# Minibinder variants against Replication-relaxation from Eubacteriales

The target was Replication-relaxation, from Eubacteriales.

Target sequence: MVGLVVVTERDRNVLAFIARWRFVTLEQLFKAGLFSSAYNTCYKRLLALRRASLIKSGRLSCGRLYYYLTPLGGEEIGLAVPWYARIFRNAGVDTVLKCLVACDFALAMGIEYLPRREVLSRWMDADYDVLKRCLRSSDLFFEKDGWLHVLAIDYQYSLKYLAERIKLYSRLPSGIRQQLMINFLVFSESRQKQVMKAAADSGVKVKVIKANWKY

Starting binder sequence: SALEELFAFLERVKADESMKKNRKELERLEEEFRATGGSSAAKKALVDFLAKNLDDDLFEPFFDIMQKA

The two are predicted to dock like this:
């Protein structure tokens, strides 16, 4: 029997946020407005949820904690998701970091993402190989002002892979590409210049966003 | 065959407890798919329904199978 805790509406909102983003930090929960109290009080609440087996935690090499949902936590908020789903499992460091960076981006930009399955449904008539590879290369999808946006996090990729990644999106049908924007998130000025150069004359609308690496 | 693989996959989805409330509608959509021989409309309806009701871990394998059929 897991430990008992009186689960509040705020707790359910925290669990739902973790379910949405798969991996989150306490700072992200604060930035999402899910906690209004002092940092230490919020940490203690997450500890209580972890002791009740509603969430688990992991630690990055930089020392920062991240949190992810358990199947019991999913049951608490009524998720219709099988117990073996990826959202209930830890991951390798690269996957965790990309989830954290995608969440940081979404919070900073005030956006709600589209699930990958919804994008698949909309694009089901595209060449399947191209579609599957595009989704694999995309870290987040969102809509803004009538455009479909991709977030493509440029983390530890070669220049050759960068060029291949841009070329891949150019293989989507023109009807899709007309209102598609690829947002590359980069972490140095050098890389920003490399992406801008690679995207020139690519036939794909590209925006390059430079951010500071936080992890 | 791809169709046999598809229907086997759908049986596994219908057996999943998380799909209990959706089972009846899934059966209706599957019946329409069979009755029309996999018409574009029936295929789209099934894809749209499952996109709303499966998580990514189940939807992506379904989509792989559907594209082969």
């Amino acid at each position: 029997m897991v430990g008992l805790v009186v689960v509040t509406e705020r707790d359910r909102n925290v669990l739902a946020f973790i379910a949405r983003w798969r991996f989150v930090t306490l700072e992200q929960l604060f930035k999402a407005g899910l906690f209004s109290s002092a940092y230490n009080t919020c940490y203690k609440r997450l500890l209580a949820l972890r002791r009740a087996s509603l969430i688990k935690s992991g630690r990055l090499s930089c020392g920062r904690l991240y949190y992810y949902l358990t199947p019991l936590g999913g049951e608490e908020i009524g998720l219709a998701v099988p117990w073996y789903a990826r959202i209930f499992r830890n991951a390798g460091v690269d996957t965790v970091l990309k989830c954290l960076v995608a969440c940081d981006f979404a919070l900073a930009m005030g956006i709600e993402y589209l699930p990958r399955r919804e994008v698949l449904s909309r694009w089901m008539d595209a060449d399947y190989d191209v579609l599957k590879r595009c989704l694999r290369s995309s870290d987040l999808f969102f809509e803004k002002d009538g455009w479909l946006h991709v977030l493509a996090i440029d983390y530890q990729y070669s220049l050759k892979y960068l060029a291949e990644r841009i070329k891949l999106y150019s293989r989507l049908p023109s009807g899709i590409r007309q209102q598609l924007m690829i947002n590359f998130l980069v972490f140095s000025e050098s890389r920003q210049k490399q992406v801008m150069k690679a995207a020139a004359d690519s036939g794909v609308k590209v925006k390059v966003i430079k951010a500071n690496w936080k992890y | 065959s791809a169709l046999e693989e598809l229907f086997a996959f759908l049986e596994r989805v219908k057996a999943d407890e998380s799909m209990k409330k959706n089972r009846k509608e899934l059966e209706r959509l599957e019946e329409e798919f069979r009755a029309t021989g996999g018409s574009s409309a029936a295929k789209k309806a099934l894809v749209d329904f499952l996109a709303k009701n499966l998580d990514d871990d189940l939807f992506e394998p379904f989509f792989d199978i559907m594209q082969k059929a």

All structures were predicted, and all outcomes came from scoring those modelled interfaces rather than from measurement.

## 1. L3A

Binder L3, in helix 1, had no consistent contact with the target. With L3A, the design was about level with the start by the score. Its placement on the target was uncertain, leaving no contacts to interpret, and the starting design remained the running best.

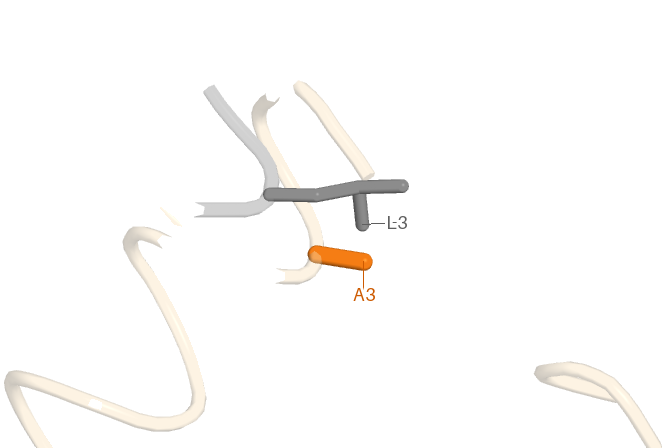
L3A is shown with the old side chain gray and the new one orange; target residues, otherwise blue, are too distant to appear. In every panel, a dashed line is a polar contact in that particular model; some don't hold up in repeat predictions, and the text doesn't count them.

## 2. L58T

Binder L58, early in helix 4, rested against target P82. The L58T design outperformed the start in silico by a wide margin and became the running best. T58 only grazed P82, while binder D56 gained packing against target R117 and binder Q67 gained a hydrogen bond to the target's M124 backbone. A smaller, polar residue here may have let the helix settle more favorably.

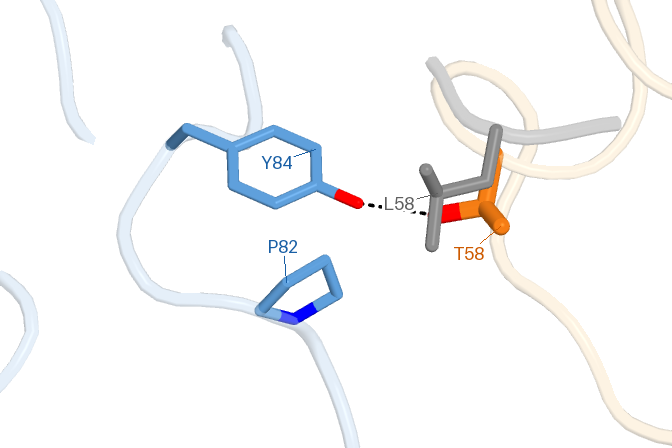
L58T is shown beside target P82 and Y84.

## 3. D48N/E60H

This design replaced two binder acids: D48 in helix 3, which hydrogen-bonded to target S121, and E60 in helix 4, which formed salt bridges with target R86 and R116. It was inferior to the running best by the score.

N48 kept its hydrogen bond, but H60 lay against target L120 without either salt bridge. Both contacts gained with L58T disappeared, as did the packing of binder D57 on target R86. Removing negative charge near the arginines was a plausible cause, although neither mutation was tried alone.

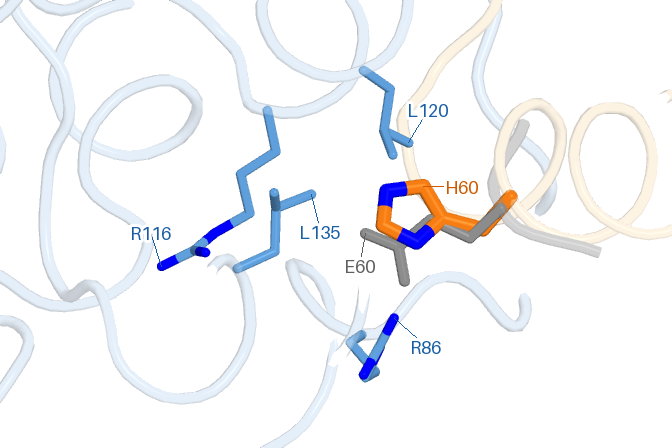
E60H is shown with target R86, R116, L120 and L135.

## 4. T58M

T58M put a long, flexible side chain where the binder's threonine had only brushed target P82. The design underperformed the running best in silico. M58 restored packing against P82, which suggested that more nonpolar contact with this proline was not what the position needed.

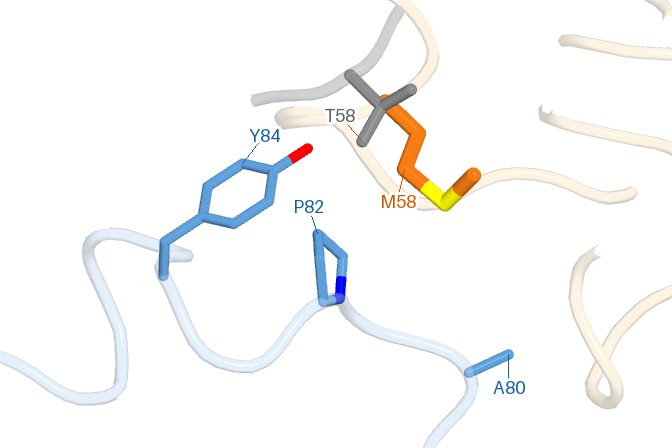
T58M is shown near target A80, P82 and Y84.

## 5. T58I

T58I exchanged the same threonine, with its faint contact to target P82, for a similarly branched but nonpolar residue. By the score it was inferior, and T58 stayed. I58 pressed against P82, and binder E60 lost its salt bridge to target R86. With leucine, methionine and isoleucine all behind threonine, small size or polarity seemed to matter more than branching.

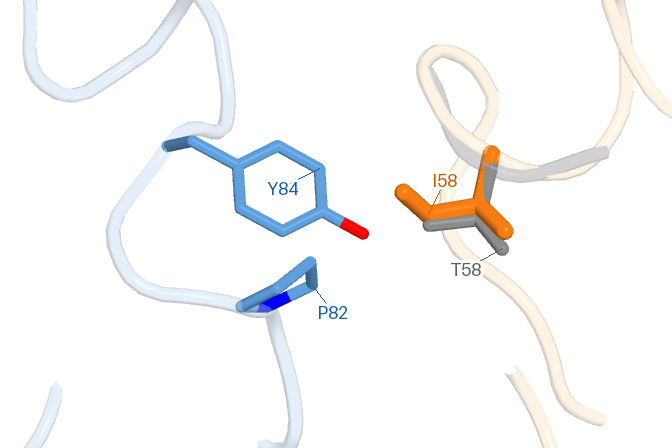
T58I is shown next to target P82 and Y84.

## 6. K44I

Binder K44, in helix 3, hydrogen-bonded to the backbone of target S121 and leaned on target M124. K44I greatly underperformed the running best in silico. No reliable binding arrangement was predicted. An isoleucine side chain cannot donate a hydrogen bond and lacks lysine's reach, and either difference may have contributed.

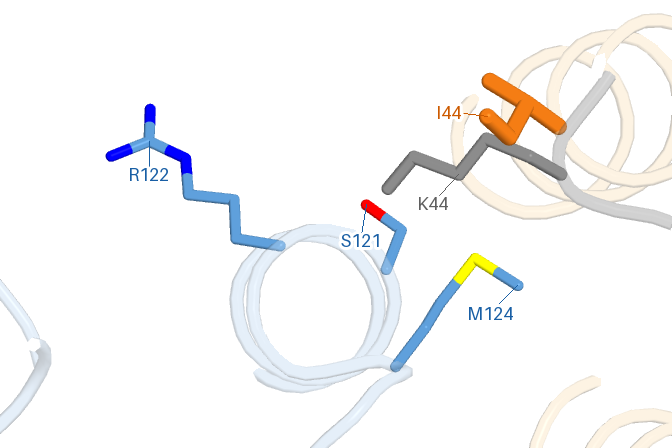
K44I is shown with target S121, R122 and M124.

## 7. D56K

D56K reversed a charge at the start of binder helix 4, where D56 held target R117 through a salt bridge, packing and a hydrogen bond to its backbone. The result was far inferior to the running best by the score. The complex could not be modelled with confidence, but repulsion between the lysine and nearby target arginines was a likely explanation.

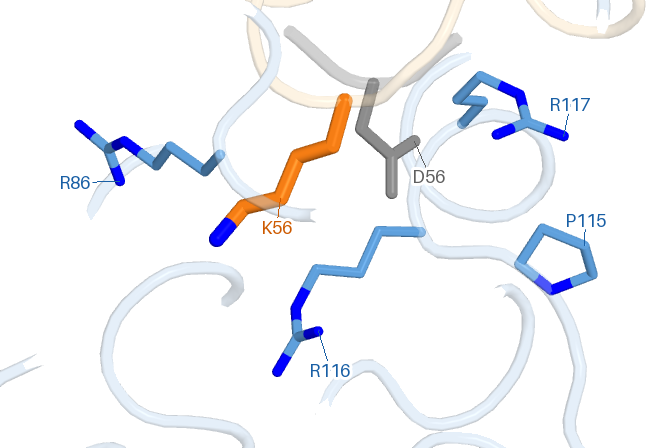
D56K is shown among target R86, P115, R116 and R117.

## 8. D55W/D64E

Binder D55, in the loop before helix 4, lay against target V81, and binder D64, within that helix, hydrogen-bonded to target Y128. D55W/D64E proved superior by the score and joined L58T in the running best.

W55 packed against target A19, L79 and I87, and its backbone hydrogen-bonded to that of target A80. E64 rested on Y128 without the former hydrogen bond. In binder helix 1, F9, R12 and V13 gained contact with target W83, although binder E60 lost its salt bridge to target R86. Covering a nonpolar patch with a large aromatic ring was a reasonable explanation for the gain, but the two mutations were not separated.

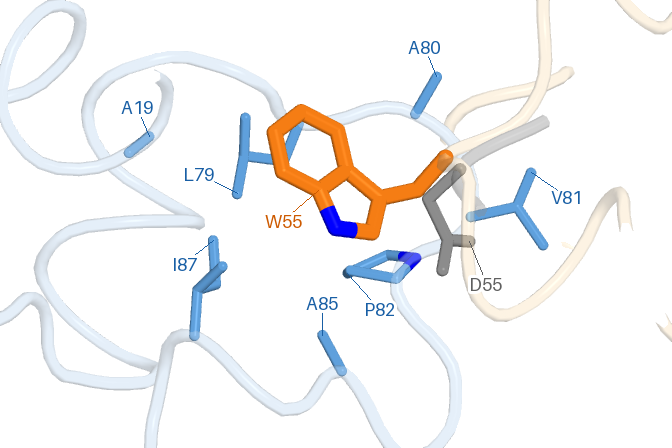
D55W is shown with target A19, L79, A80, V81 and I87 among its neighbors.

## 9. L54D

Binder loop residue L54 touched target V81 and used its backbone to hydrogen-bond to target R117. In silico, L54D heavily underperformed the running best. Its position on the target was unresolved. A carboxylate was probably a poor substitute for leucine beside the nonpolar valine.

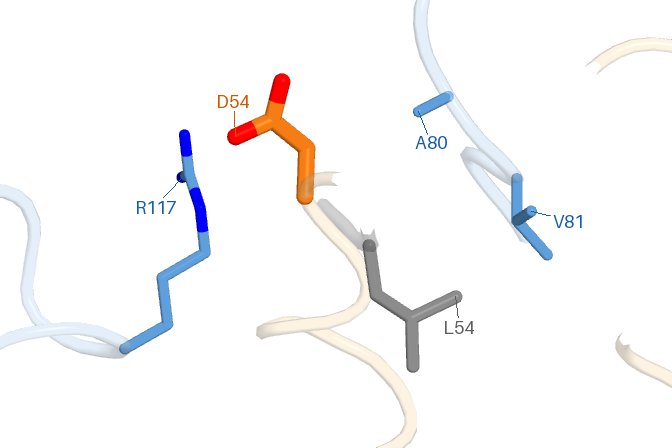
The L54D variant is laid onto the earlier design's pose, with target A80, V81 and R117.

## 10. V47L/Q67L

Binder V47, in helix 3, sat against target S121 and M124. Binder Q67, late in helix 4, hydrogen-bonded to the M124 backbone and contacted target Y128. Changing both to leucine gave a design far inferior to the running best by the score. No dependable complex emerged. Crowding at position 47 or loss of the amide at 67 could each have been responsible.

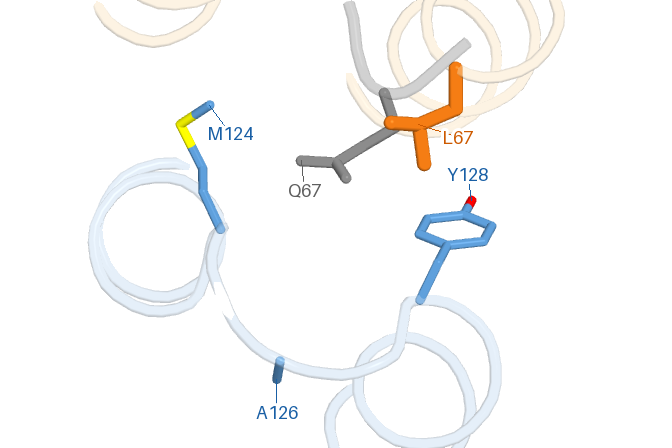
Q67L is shown with target M124, A126 and Y128.

## 11. F63I/E64S

This design shortened two neighbors in binder helix 4: F63, which nestled among target L120, M124, Y128 and L131, and E64, which lay on Y128. It underperformed the running best in silico by a large margin. The predicted placement was too uncertain to assign contacts. Poorer filling of the hydrophobic site seemed likely, though each mutation's share was unknown.

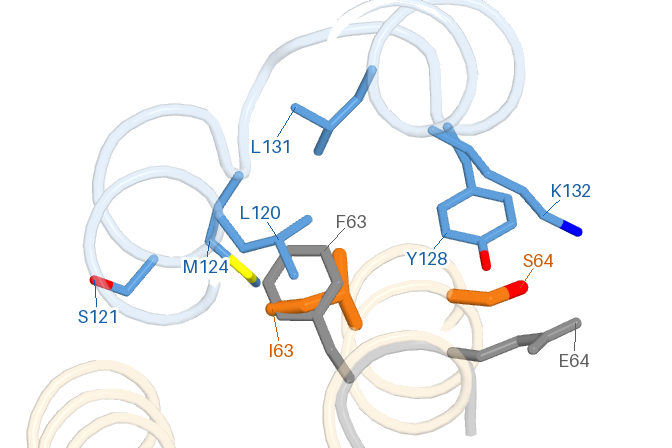
F63I/E64S is shown with target L120, S121, M124, Y128, L131 and K132.

## 12. F63A/Q67M

F63A/Q67M removed the binder's ring from that same hydrophobic site and replaced the amide that bonded to the target's M124 backbone. By the score, the pair was much inferior to the running best. The model offered no trustworthy pose. Alanine could fill little of the ring's space and methionine could not donate the hydrogen bond, so both losses may have counted.

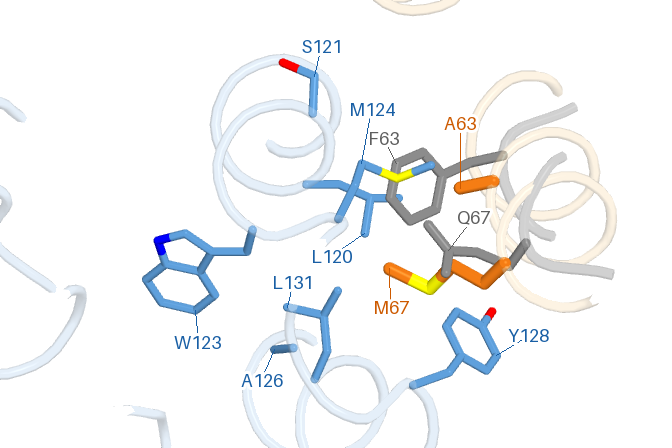
F63A/Q67M is shown with target residues including L120, M124, A126, Y128 and L131.

## 13. F63V

F63V changed only the binder phenylalanine that contacted target L120, M124, Y128 and L131. This design, too, greatly underperformed the running best in silico. Although its contacts could not be established, the single mutation showed that position 63 mattered to the prediction by itself. A need for a large, perhaps aromatic, side chain fitted all three replacements tried there.

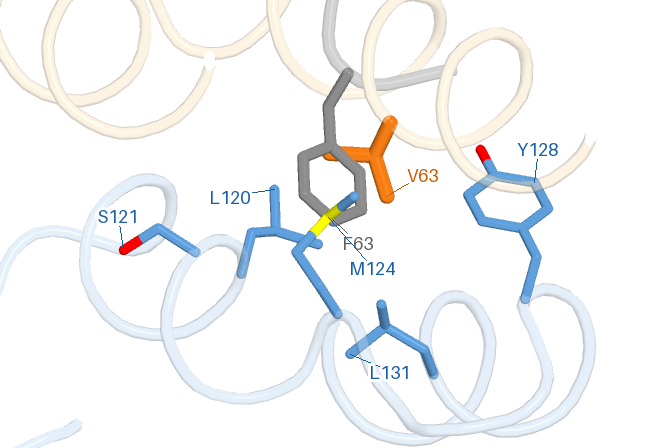
F63V is shown facing target L120, S121, M124, Y128 and L131.

## 14. F9M/Q67L

Binder F9, in helix 1, packed against target W83, while binder Q67 engaged target Y128 and the M124 backbone. F9M/Q67L was far inferior to the running best by the score. Its docking was uncertain. The loss of an aromatic partner for W83, of the glutamine's hydrogen bond, or of both could have explained the drop.

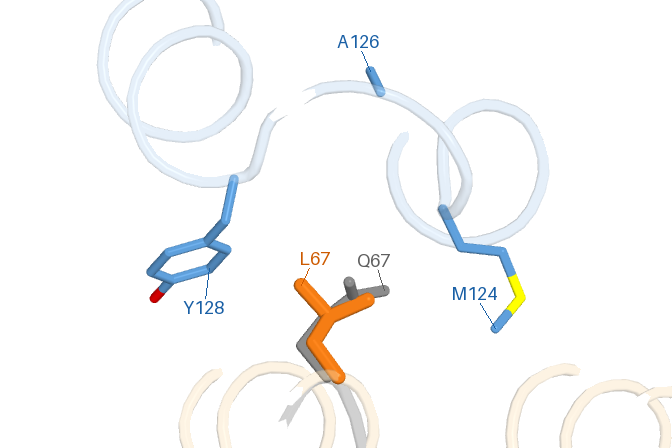
Q67L is shown alongside target M124, A126 and Y128.

## 15. D16H/Q67R

Binder loop residue D16 touched target V81 and hydrogen-bonded to target W83. D16H was paired with Q67R, at the binder position contacting target M124 and Y128. Together they underperformed the running best severely in silico.

R67 kept the glutamine's contacts and added a hydrogen bond to the target's A126 backbone. H16 lay against target A80 instead of the former partners, and binder S18, M19 and L54 all lost contacts with V81. Disruption around this target loop may have outweighed the added bond, although a cost from the arginine could not be excluded.

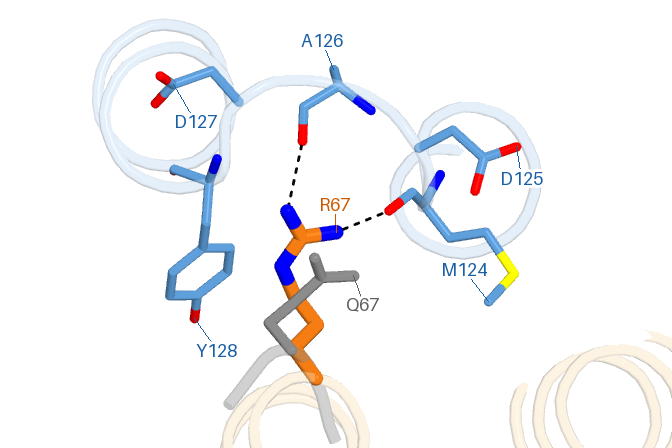
Q67R is shown with target M124, D125, A126, D127 and Y128.

## 16. L54F/D56P

These mutations flanked binder W55, replacing L54, which contacted target V81 and R117, and D56, which packed on target R116 and formed a salt bridge and hydrogen bond with R117. The score rated the design far inferior to the running best. No convincing arrangement was predicted. Proline, like lysine earlier, removed the acid that paired with R117, but its rigid backbone or the bulk of F54 could also have interfered.

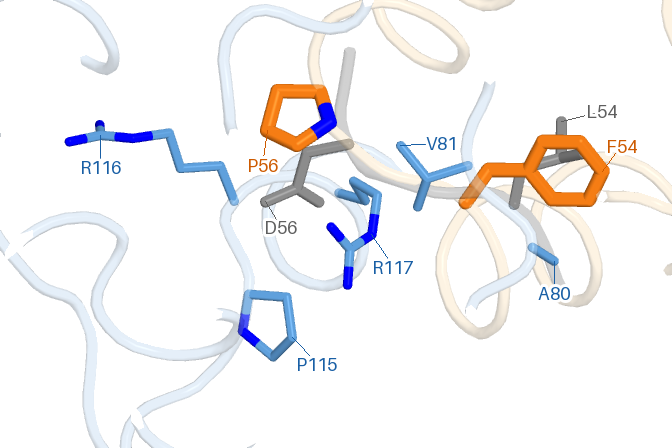
L54F/D56P is shown with target A80, V81, P115, R116 and R117.

## 17. S40R

Binder S40, in helix 3, made no lasting contact with the target. S40R outperformed the running best in silico and was kept. R40 lay against target M124 and formed a salt bridge with target D125. Its length and positive charge probably extended the interface to an acid that serine could not reach.

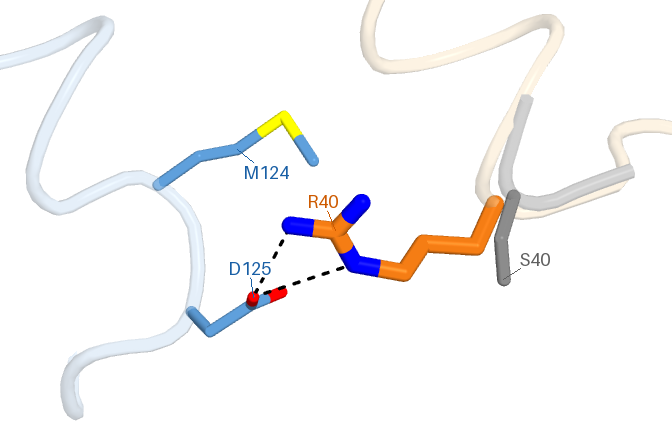
S40R is shown beside target M124 and D125.

## The final design

The best design overall carried S40R/D55W/L58T/D64E. It was far superior to the start by the score, and its interface was predicted with confidence.

Final binder sequence: SALEELFAFLERVKADESMKKNRKELERLEEEFRATGGSRAAKKALVDFLAKNLWDDTFEPFFEIMQKA

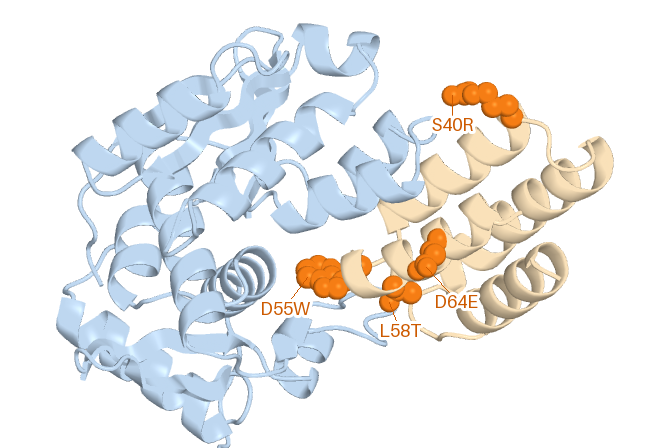
The whole final complex is shown with the target pale blue, the binder pale orange and side chains that differ from the start as orange spheres.

## What the predictions favored

Along the target's L79–A85 loop, the predictions favored nonpolar cover combined with backbone hydrogen bonds. Binder L54 met target V81, binder W55 (introduced with E64) covered target A19, L79 and I87, and binder F9, R12, V13 and D16 gathered around target W83. Binder position 58 did best small and polar: in the final model, T58 hydrogen-bonded to the V81 and W83 backbones.

Target R117, R86 and R116 were matched by the binder acids D56, D57 and E60, respectively, with the clearest evidence for D56. Around target M124, the models favored the binder's large aromatic F63, a long hydrogen-bond donor at 44, and an arginine at 40 reaching target D125. Binder Q67 also appeared worth keeping, though it was never mutated alone.

The binder changes to avoid, by these predictions, were larger nonpolar residues at 58, an acid at 54, positive charge at 56, a nonpolar replacement for K44 and smaller side chains at 63.